# Reworking a Minibinder Against the Phage Associated Protein of *Neisseria weaveri*

The target is Phage associated protein from *Neisseria weaveri*; the sequence shown may be one domain of it.

Target sequence: MGFFDEATEYLKQMFDSANNTDDPGYLKPLAYMGMIYGLVDDAGYVIERLKRMESLEPNYQDDLERIYLLLKDTEVSQSAMVQAILAAKKLLAEKGLQIPTYSFGYSVEYDIFIELKMLCFETDVERLAEADESLSRLLVDMEESVDKNLINFNISCRPYNPSYGIGS

Starting binder, 83 residues: MSEKIEEAVEIARELAGKGSPREVADRLVAELKRRFPEDFDEETAKDIGYFVEAILARKGLSEDSFAYLLRNFLEFMDMLRNQ

Predicted structure:
């Protein structure tokens, strides 16, 4: 449980050193990891650097950059994102759910909604639904107690099957 | 694929602290190339080495935190490879 906080703080410090290199092989995974840890402002600066270097693949850059820009438009704070994602990781870990990977989704039809899907090793539909409901309650509480702009953001628990790749 | 990533993470745990960040990164990359030659081409191995060295350069990181960060990084590299 405590290692989630330590890993997040360490990743934040890695962004402090990110200006020491222009290597896309380092900056691309750093930006991705920042986004899935809630370090959206830090990741955003790296994404903008990668764009100026013309080093982002179309499918990767378009999705990640778009999520960053949408999050920026909601005005949710990086602190709130970090807290929400940490709380979600701890909640799923307490339930014994492992999260091998993540996927972002969004909708802009009537309002901005961004979703971070925590893709879990679990096949029991009822366990996943219970965890997803618990995450929903957690986020509603944090909207009230941490940042009202979390109303535009959701974290969900979804099944992951490593035999078919990420997010399938 | 995630089984290979978990194995890579466990190798990294065993190597951590047994040398400088550069030495650990080099050993990890060498072992990954030996065990999984089709999964870690030369460019991917270089990126893994650089990232592992960067992770280990700062003191005070527990083995669990190191493993967690490395797992996230390897999942990203696997995602890029399978695009």

Every structure and every verdict on binding below was computed, and no experiment stands behind any of them.

## 1. R58N + S65K

The first parent, meaning the best design so far, was the starting binder itself. R58 sat in a loop, where its backbone hydrogen-bonded to the target's Y10 and its side chain to the target's Q13. S65, on helix 4, hydrogen-bonded to the backbone of the target's F3 and to E6, and lay against E6 and A7. This step changed both.

Applied to this binder, R58N + S65K was predicted to be strongly detrimental to binding the target, so the parent stayed as it was. The modelling gave no trustworthy placement for the pair, so there were no new contacts to read. A long, charged lysine may have been too bulky beside the small A7, but the two changes came together and neither can be blamed alone.

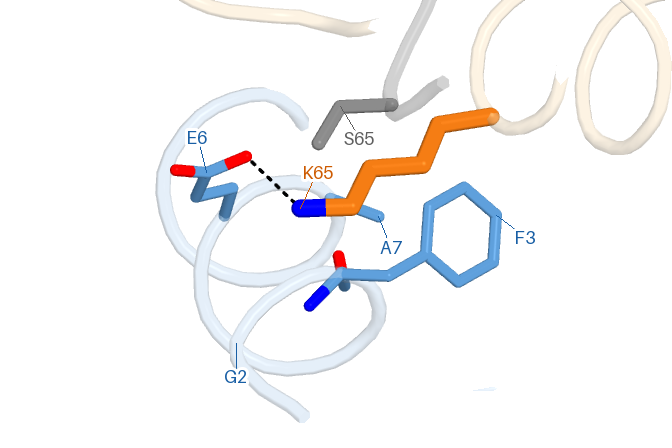
S65K near the target's G2, F3, E6 and A7, with the old side chain in gray, the new one in orange and the target's residues in blue. Here and below, any dashes link polar atoms that lie close in one sampled model; only those that persist from model to model count as bonds in the text.

## 2. S65A

The same serine was changed again, this time alone and to alanine. That removed the hydroxyl group behind its hydrogen bonds to the target's F3 backbone and E6.

With S65A introduced into the binder, binding to the target was predicted to improve by a large margin, and the change was carried into the parent. A65 still rested against the target's E6 and A7, without the hydrogen bonds. A likely reading is that this spot suits a small, nonpolar side chain, and that burying the serine's polar group cost more than its hydrogen bonds returned.

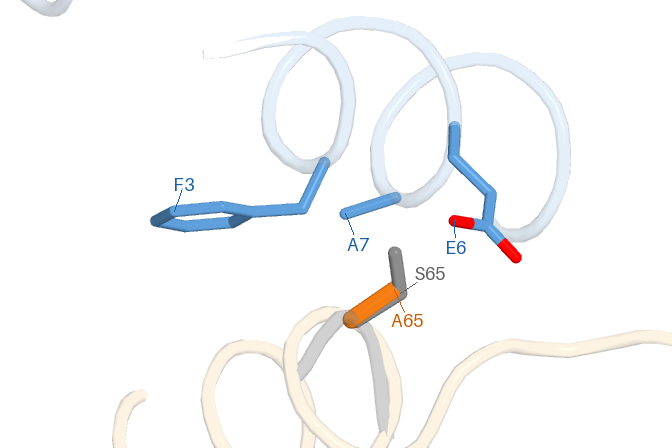
S65A near the target's F3, E6 and A7.

## 3. N72R

N72 sits on helix 4. In the parent it lay against the target's M33 and Y37 and hydrogen-bonded to Y37. This step replaced it with arginine, which is longer and positively charged.

Following N72R, the binder–target complex showed badly impaired binding in the prediction, and the parent was kept. No reliable arrangement of the complex emerged, so R72's contacts are unknown. The extra length and charge probably did not fit where a compact, neutral side chain had been.

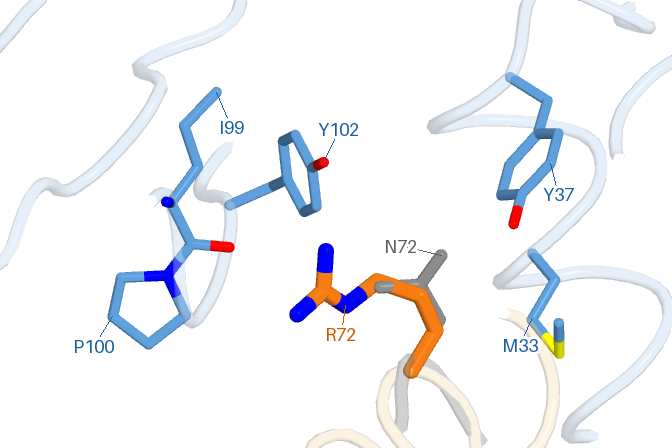
N72R laid onto the earlier design's pose, near the target's M33, Y37, I99, P100 and Y102.

## 4. Y50R

Y50, on helix 3, hydrogen-bonded to the target's T21 and lay against D23 and Y26. Arginine took its place, exchanging an aromatic ring for a flexible, positively charged chain.

As a variant of the parent, Y50R was predicted to be about as effective a binder of the target, so it was not carried forward. R50 kept all of the tyrosine's contacts and added a salt bridge with the target's D23, while the binder's M79 lost its contact with the target's Y60. The new charge pairing may have been offset by the loss of the ring.

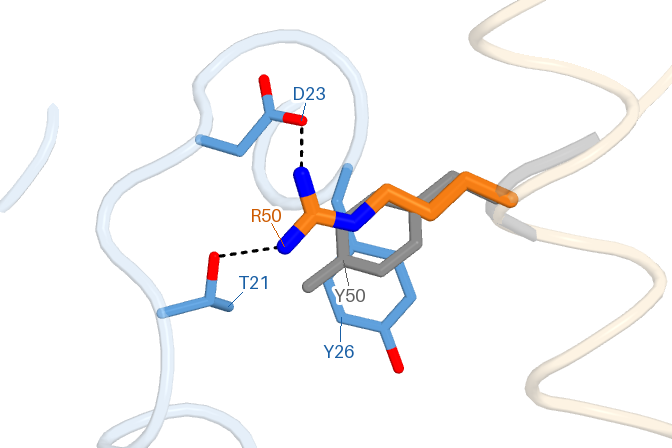
Y50R near the target's T21, D23 and Y26.

## 5. D47E

D47 is one turn before position 50 on helix 3. It lay against the target's G25, with its negative charge uncomfortably near that of the target's D23. Glutamate keeps the charge and adds length.

When D47E was put into the binder, predicted affinity for the target fell sharply, and the parent stood. E47 still touched G25 and no longer crowded D23, while M79 again lost its contact with Y60. These contacts do not account for so large a drop.

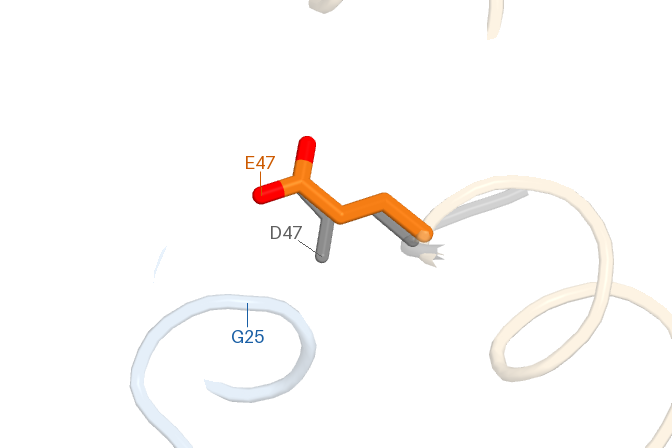
D47E near the target's G25.

## 6. I55V + L61F

I55, on helix 3, touched the target's Y10 and hydrogen-bonded to it through its backbone. L61, in the loop that follows, lay against the target's E6 and Y10. One side chain was trimmed and the other enlarged to an aromatic ring.

Binding of this binder to the target, given I55V + L61F, was predicted to drop steeply, leaving the parent in place. The model could not settle on a dependable pose. Both residues meet Y10, so the altered sizes may have upset the packing there, but the step does not show which change mattered.

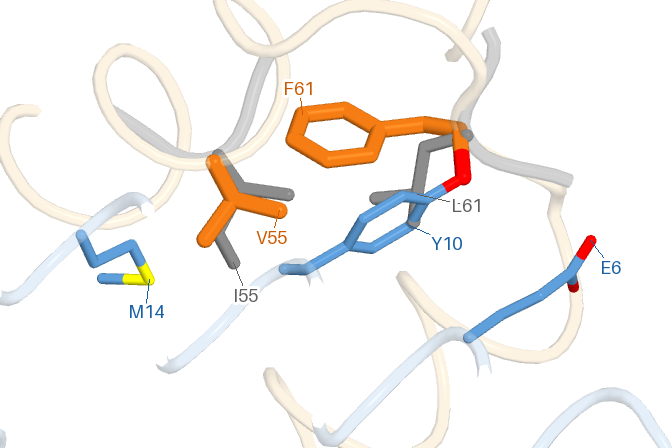
I55V and L61F near the target's E6, Y10 and M14.

## 7. F73I + N82S

F73, on helix 4, lay against the target's P29. N82, near the end of the same helix, made only marginal contact with the target's G167 and S168. The first became isoleucine, which is greasy but not aromatic, and the second became serine.

Applied to this binder, F73I + N82S was predicted to be detrimental to binding the target, and the parent was retained. I73 touched P29 and also M33, while S82 had no lasting contact. Elsewhere the binder's S2 reached the target's F121, M77 reached P29, and F51 exchanged M33 for L30. Losing the aromatic ring at 73 may have hurt, though this pairing cannot prove it.

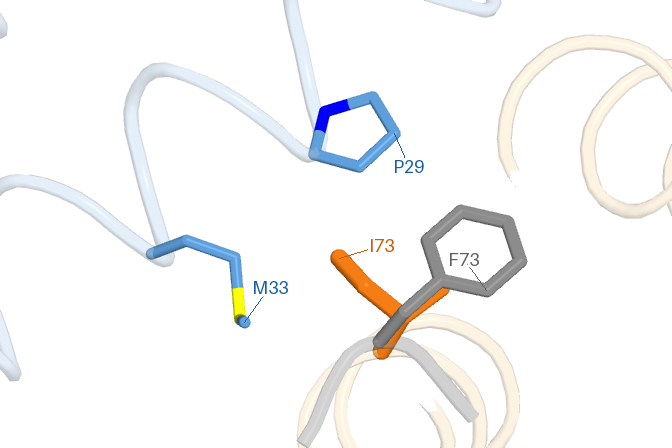
F73I near the target's P29 and M33.

## 8. N82M

Position 82 was then changed by itself. The parent's asparagine, with its faint contact to the target's G167 and S168, became methionine, which is longer and nonpolar.

If N82M was introduced into the binder, binding to the target was predicted to stay about the same, so the parent did not change. M82 held no steady contact with the target. The asparagine's marginal contact was probably contributing little.

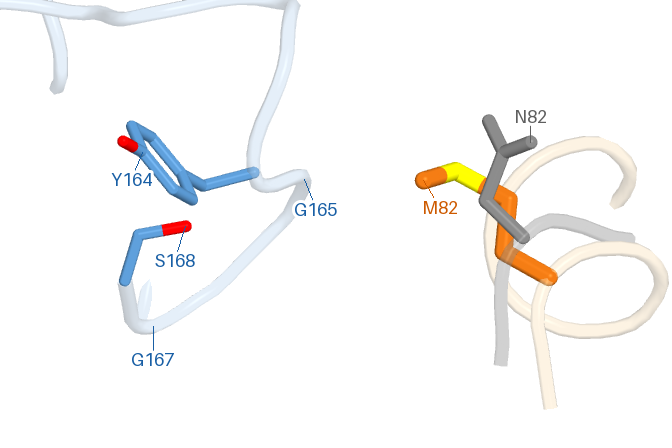
N82M near the target's Y164, G165, G167 and S168.

## 9. N72Y

Here N72, with its contacts to the target's M33 and Y37 and its hydrogen bond to Y37, was replaced by tyrosine. Unlike the arginine tried earlier, tyrosine is uncharged, but it is still much larger than asparagine.

Following N72Y, the complex showed severely impaired binding by prediction, and the parent was kept. Once more, no pose was firm enough to interpret. Since a charged and an uncharged replacement both failed here, size is the likelier common problem.

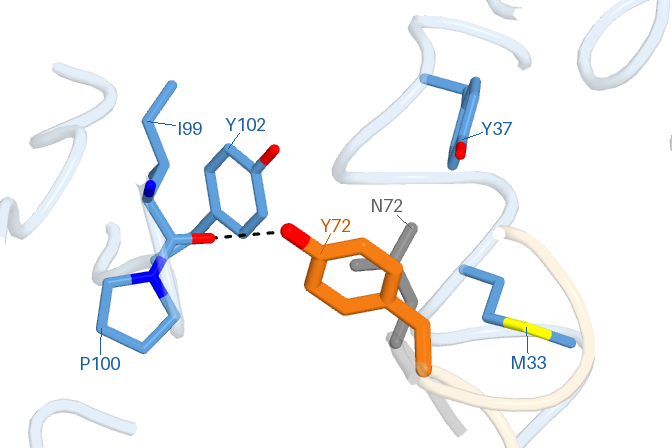
N72Y near the target's M33, Y37, I99, P100 and Y102.

## 10. R58E + D64E

In this parent, R58 touched the target's Y10 and Q13, and its backbone hydrogen-bonded to Y10. D64, at the start of helix 4, lay against the target's F3. Both became glutamate, which reversed the charge at 58 and only lengthened the side chain at 64.

As a variant of the parent, R58E + D64E was predicted to be a far weaker binder of the target, and it was dropped. E58 kept Y10 but lost Q13 and the backbone hydrogen bond, while E64 still touched F3. The binder's Y68 also lost its hydrogen bond to the target's K89, and S2 gained F121. The contacts lost at 58 may be part of the cause, but the changes were not separated.

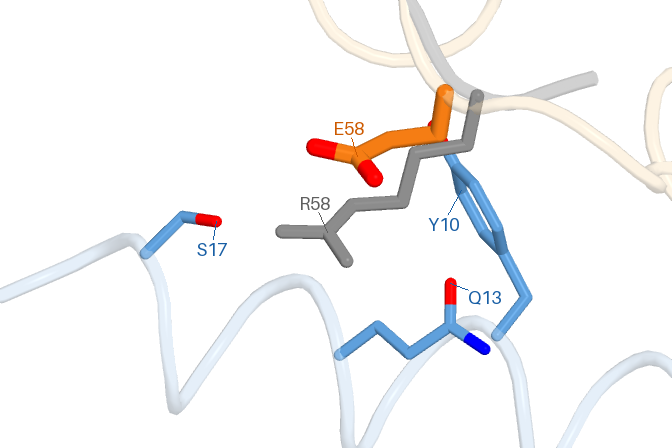
R58E near the target's Y10, Q13 and S17.

## 11. F51L + L80V

F51, on helix 3, lay among the target's M14, Y26 and M33. L80, on helix 4, just grazed the target's Y60. Both were replaced by smaller, nonaromatic side chains.

When F51L + L80V was put into the binder, predicted affinity for the target fell heavily, and the parent remained. L51 kept only Y26, and V80 made no stable contact. D47 moved away from D23 and G25, and A54 lost its backbone hydrogen bond to Y10, although F73 gained M14 and M33. Leucine probably fills the space among M14, Y26 and M33 less well than phenylalanine, with the caveat that L80V came along.

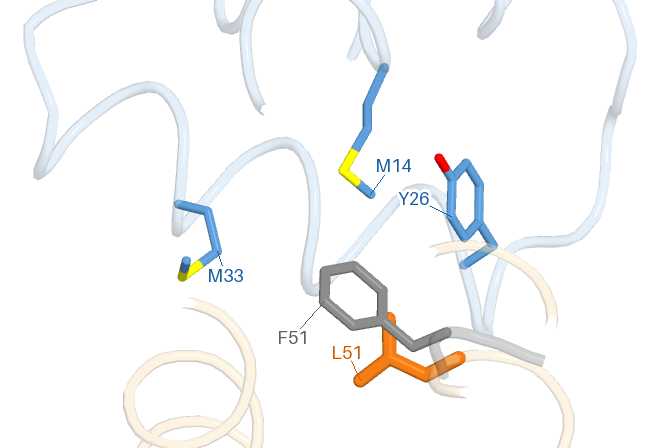
F51L near the target's M14, Y26 and M33.

## 12. F76T

F76, on helix 4, lay against the target's K28, P29, Y32 and Y60. Threonine is smaller, more polar and not aromatic.

Binding of this binder to the target, given F76T, was predicted to rise, and the change joined S65A in the parent. T76 kept P29 and Y32 but gave up K28 and Y60. Around it, F73 gained Y26 and M33, and M77 gained P29, while A54 lost its backbone hydrogen bond to Y10, L69 lost M33, and M79 lost Y60. A smaller residue at 76 may have let its neighbors settle closer, but the contacts do not settle the matter.

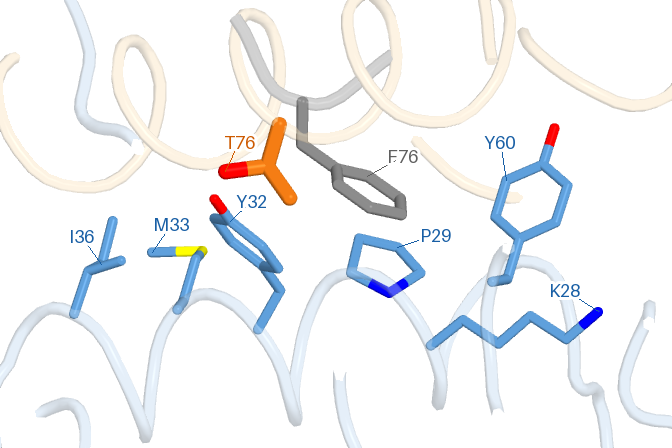
F76T near the target's K28, P29, Y32, M33, I36 and Y60.

## 13. D47N + Y50R

Two earlier positions were revisited together. In the current parent, D47 touched the target's G25 with its charge close to that of D23, and Y50 lay against T21 and Y26. Asparagine removes the negative charge at 47, and arginine brings a positive one at 50.

Applied to this binder, D47N + Y50R was predicted to be beneficial for binding the target, and both changes entered the parent. N47 hydrogen-bonded to D23 and touched G25 and Y26. R50 kept T21 and Y26 and formed a salt bridge with D23. Replacing repulsion with attraction around the acidic D23 is a plausible reason. Y50R alone had been neutral, but in an earlier parent, so the credit cannot be divided.

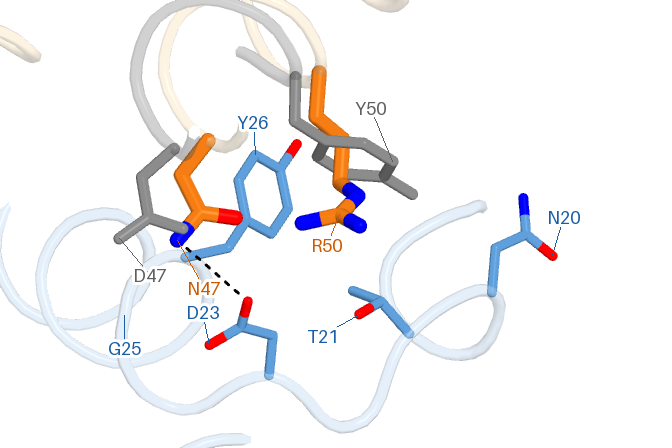
Y50R and D47N near the target's N20, T21, D23, G25 and Y26.

## 14. E43I + Q83R

E43, on helix 3, was another acidic residue close to the target's D23. Q83, the binder's last residue, had no steady contact with the target. They became isoleucine and arginine.

With E43I + Q83R introduced, binding to the target was predicted to stay about the same, and the parent was unchanged. Neither new side chain held a steady contact. Any relief from removing the like charge at 43 was too small to show.

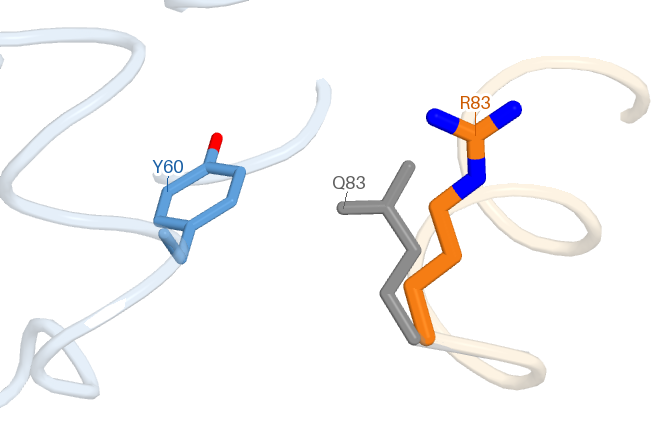
Q83R near the target's Y60.

## 15. A16K

A16 lies in a loop with no steady contact to the target. Lysine gave it a long, positively charged side chain.

Following A16K, the complex showed essentially unchanged binding in the prediction, so the parent stayed. K16 did not reach the target either, which fits the lack of effect.

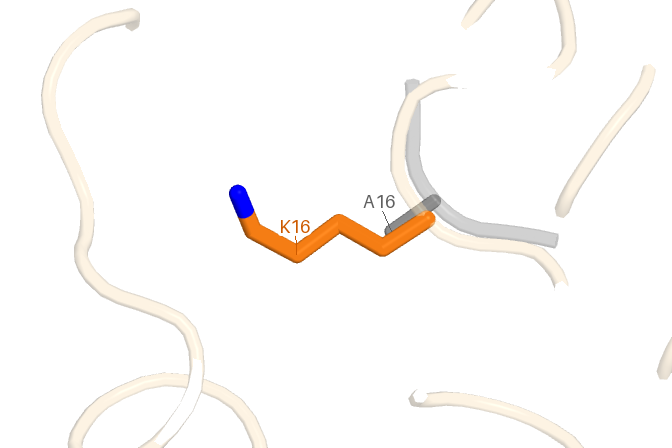
A16K, with no target residue close enough to be drawn.

## 16. D64N

D64 touched the target's F3 from the start of helix 4. Asparagine is nearly the same size but carries no charge.

As a variant of the parent, D64N was predicted to be an about equally effective binder of the target, and it was not carried forward. N64 still touched F3, and L69 gained M33. F3 is nonpolar, so the charge at 64 probably mattered little to it.

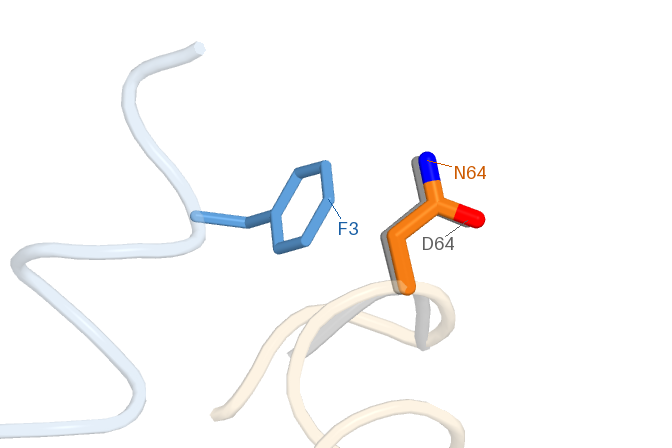
D64N near the target's F3.

## The final design

The best design was the parent from step 13, which carries S65A, F76T, D47N and Y50R. It is predicted to bind far better than the starting binder.

Final binder: MSEKIEEAVEIARELAGKGSPREVADRLVAELKRRFPEDFDEETAKNIGRFVEAILARKGLSEDAFAYLLRNFLETMDMLRNQ

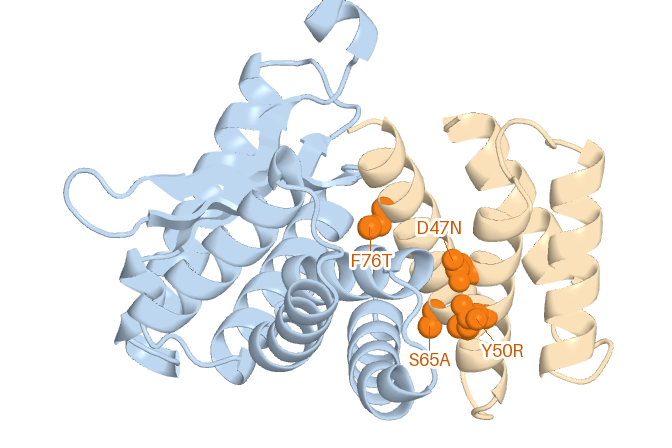
The whole final complex, with the target in pale blue, the binder in pale orange and the side chains that differ from the start as orange spheres.

## What this target wants from a binder

The predictions favor small, close-fitting side chains on helix 4 where it meets the target's A7 and Y37. Alanine did best at 65, and asparagine should stay at 72, where arginine and tyrosine each failed alone. At 76, threonine was favored over phenylalanine, so more aromatic surface is not always better.

Near the target's acidic D23, they favor a neutral, polar asparagine at 47 together with a positive arginine at 50. Glutamate at 47 is best avoided.

Other advice is less certain, because the changes were tested in pairs. Keeping phenylalanine at 51 and 73 looks wise, as does keeping I55, L61 and R58 around the target's Y10. S62 and Y68 hydrogen-bond to the target in the final model, but were never varied.

Positions 16, 64 and 82 tolerated the single changes A16K, D64N and N82M, and E43I + Q83R was also neutral. They are poor places to look for large gains, though they may leave room for other needs.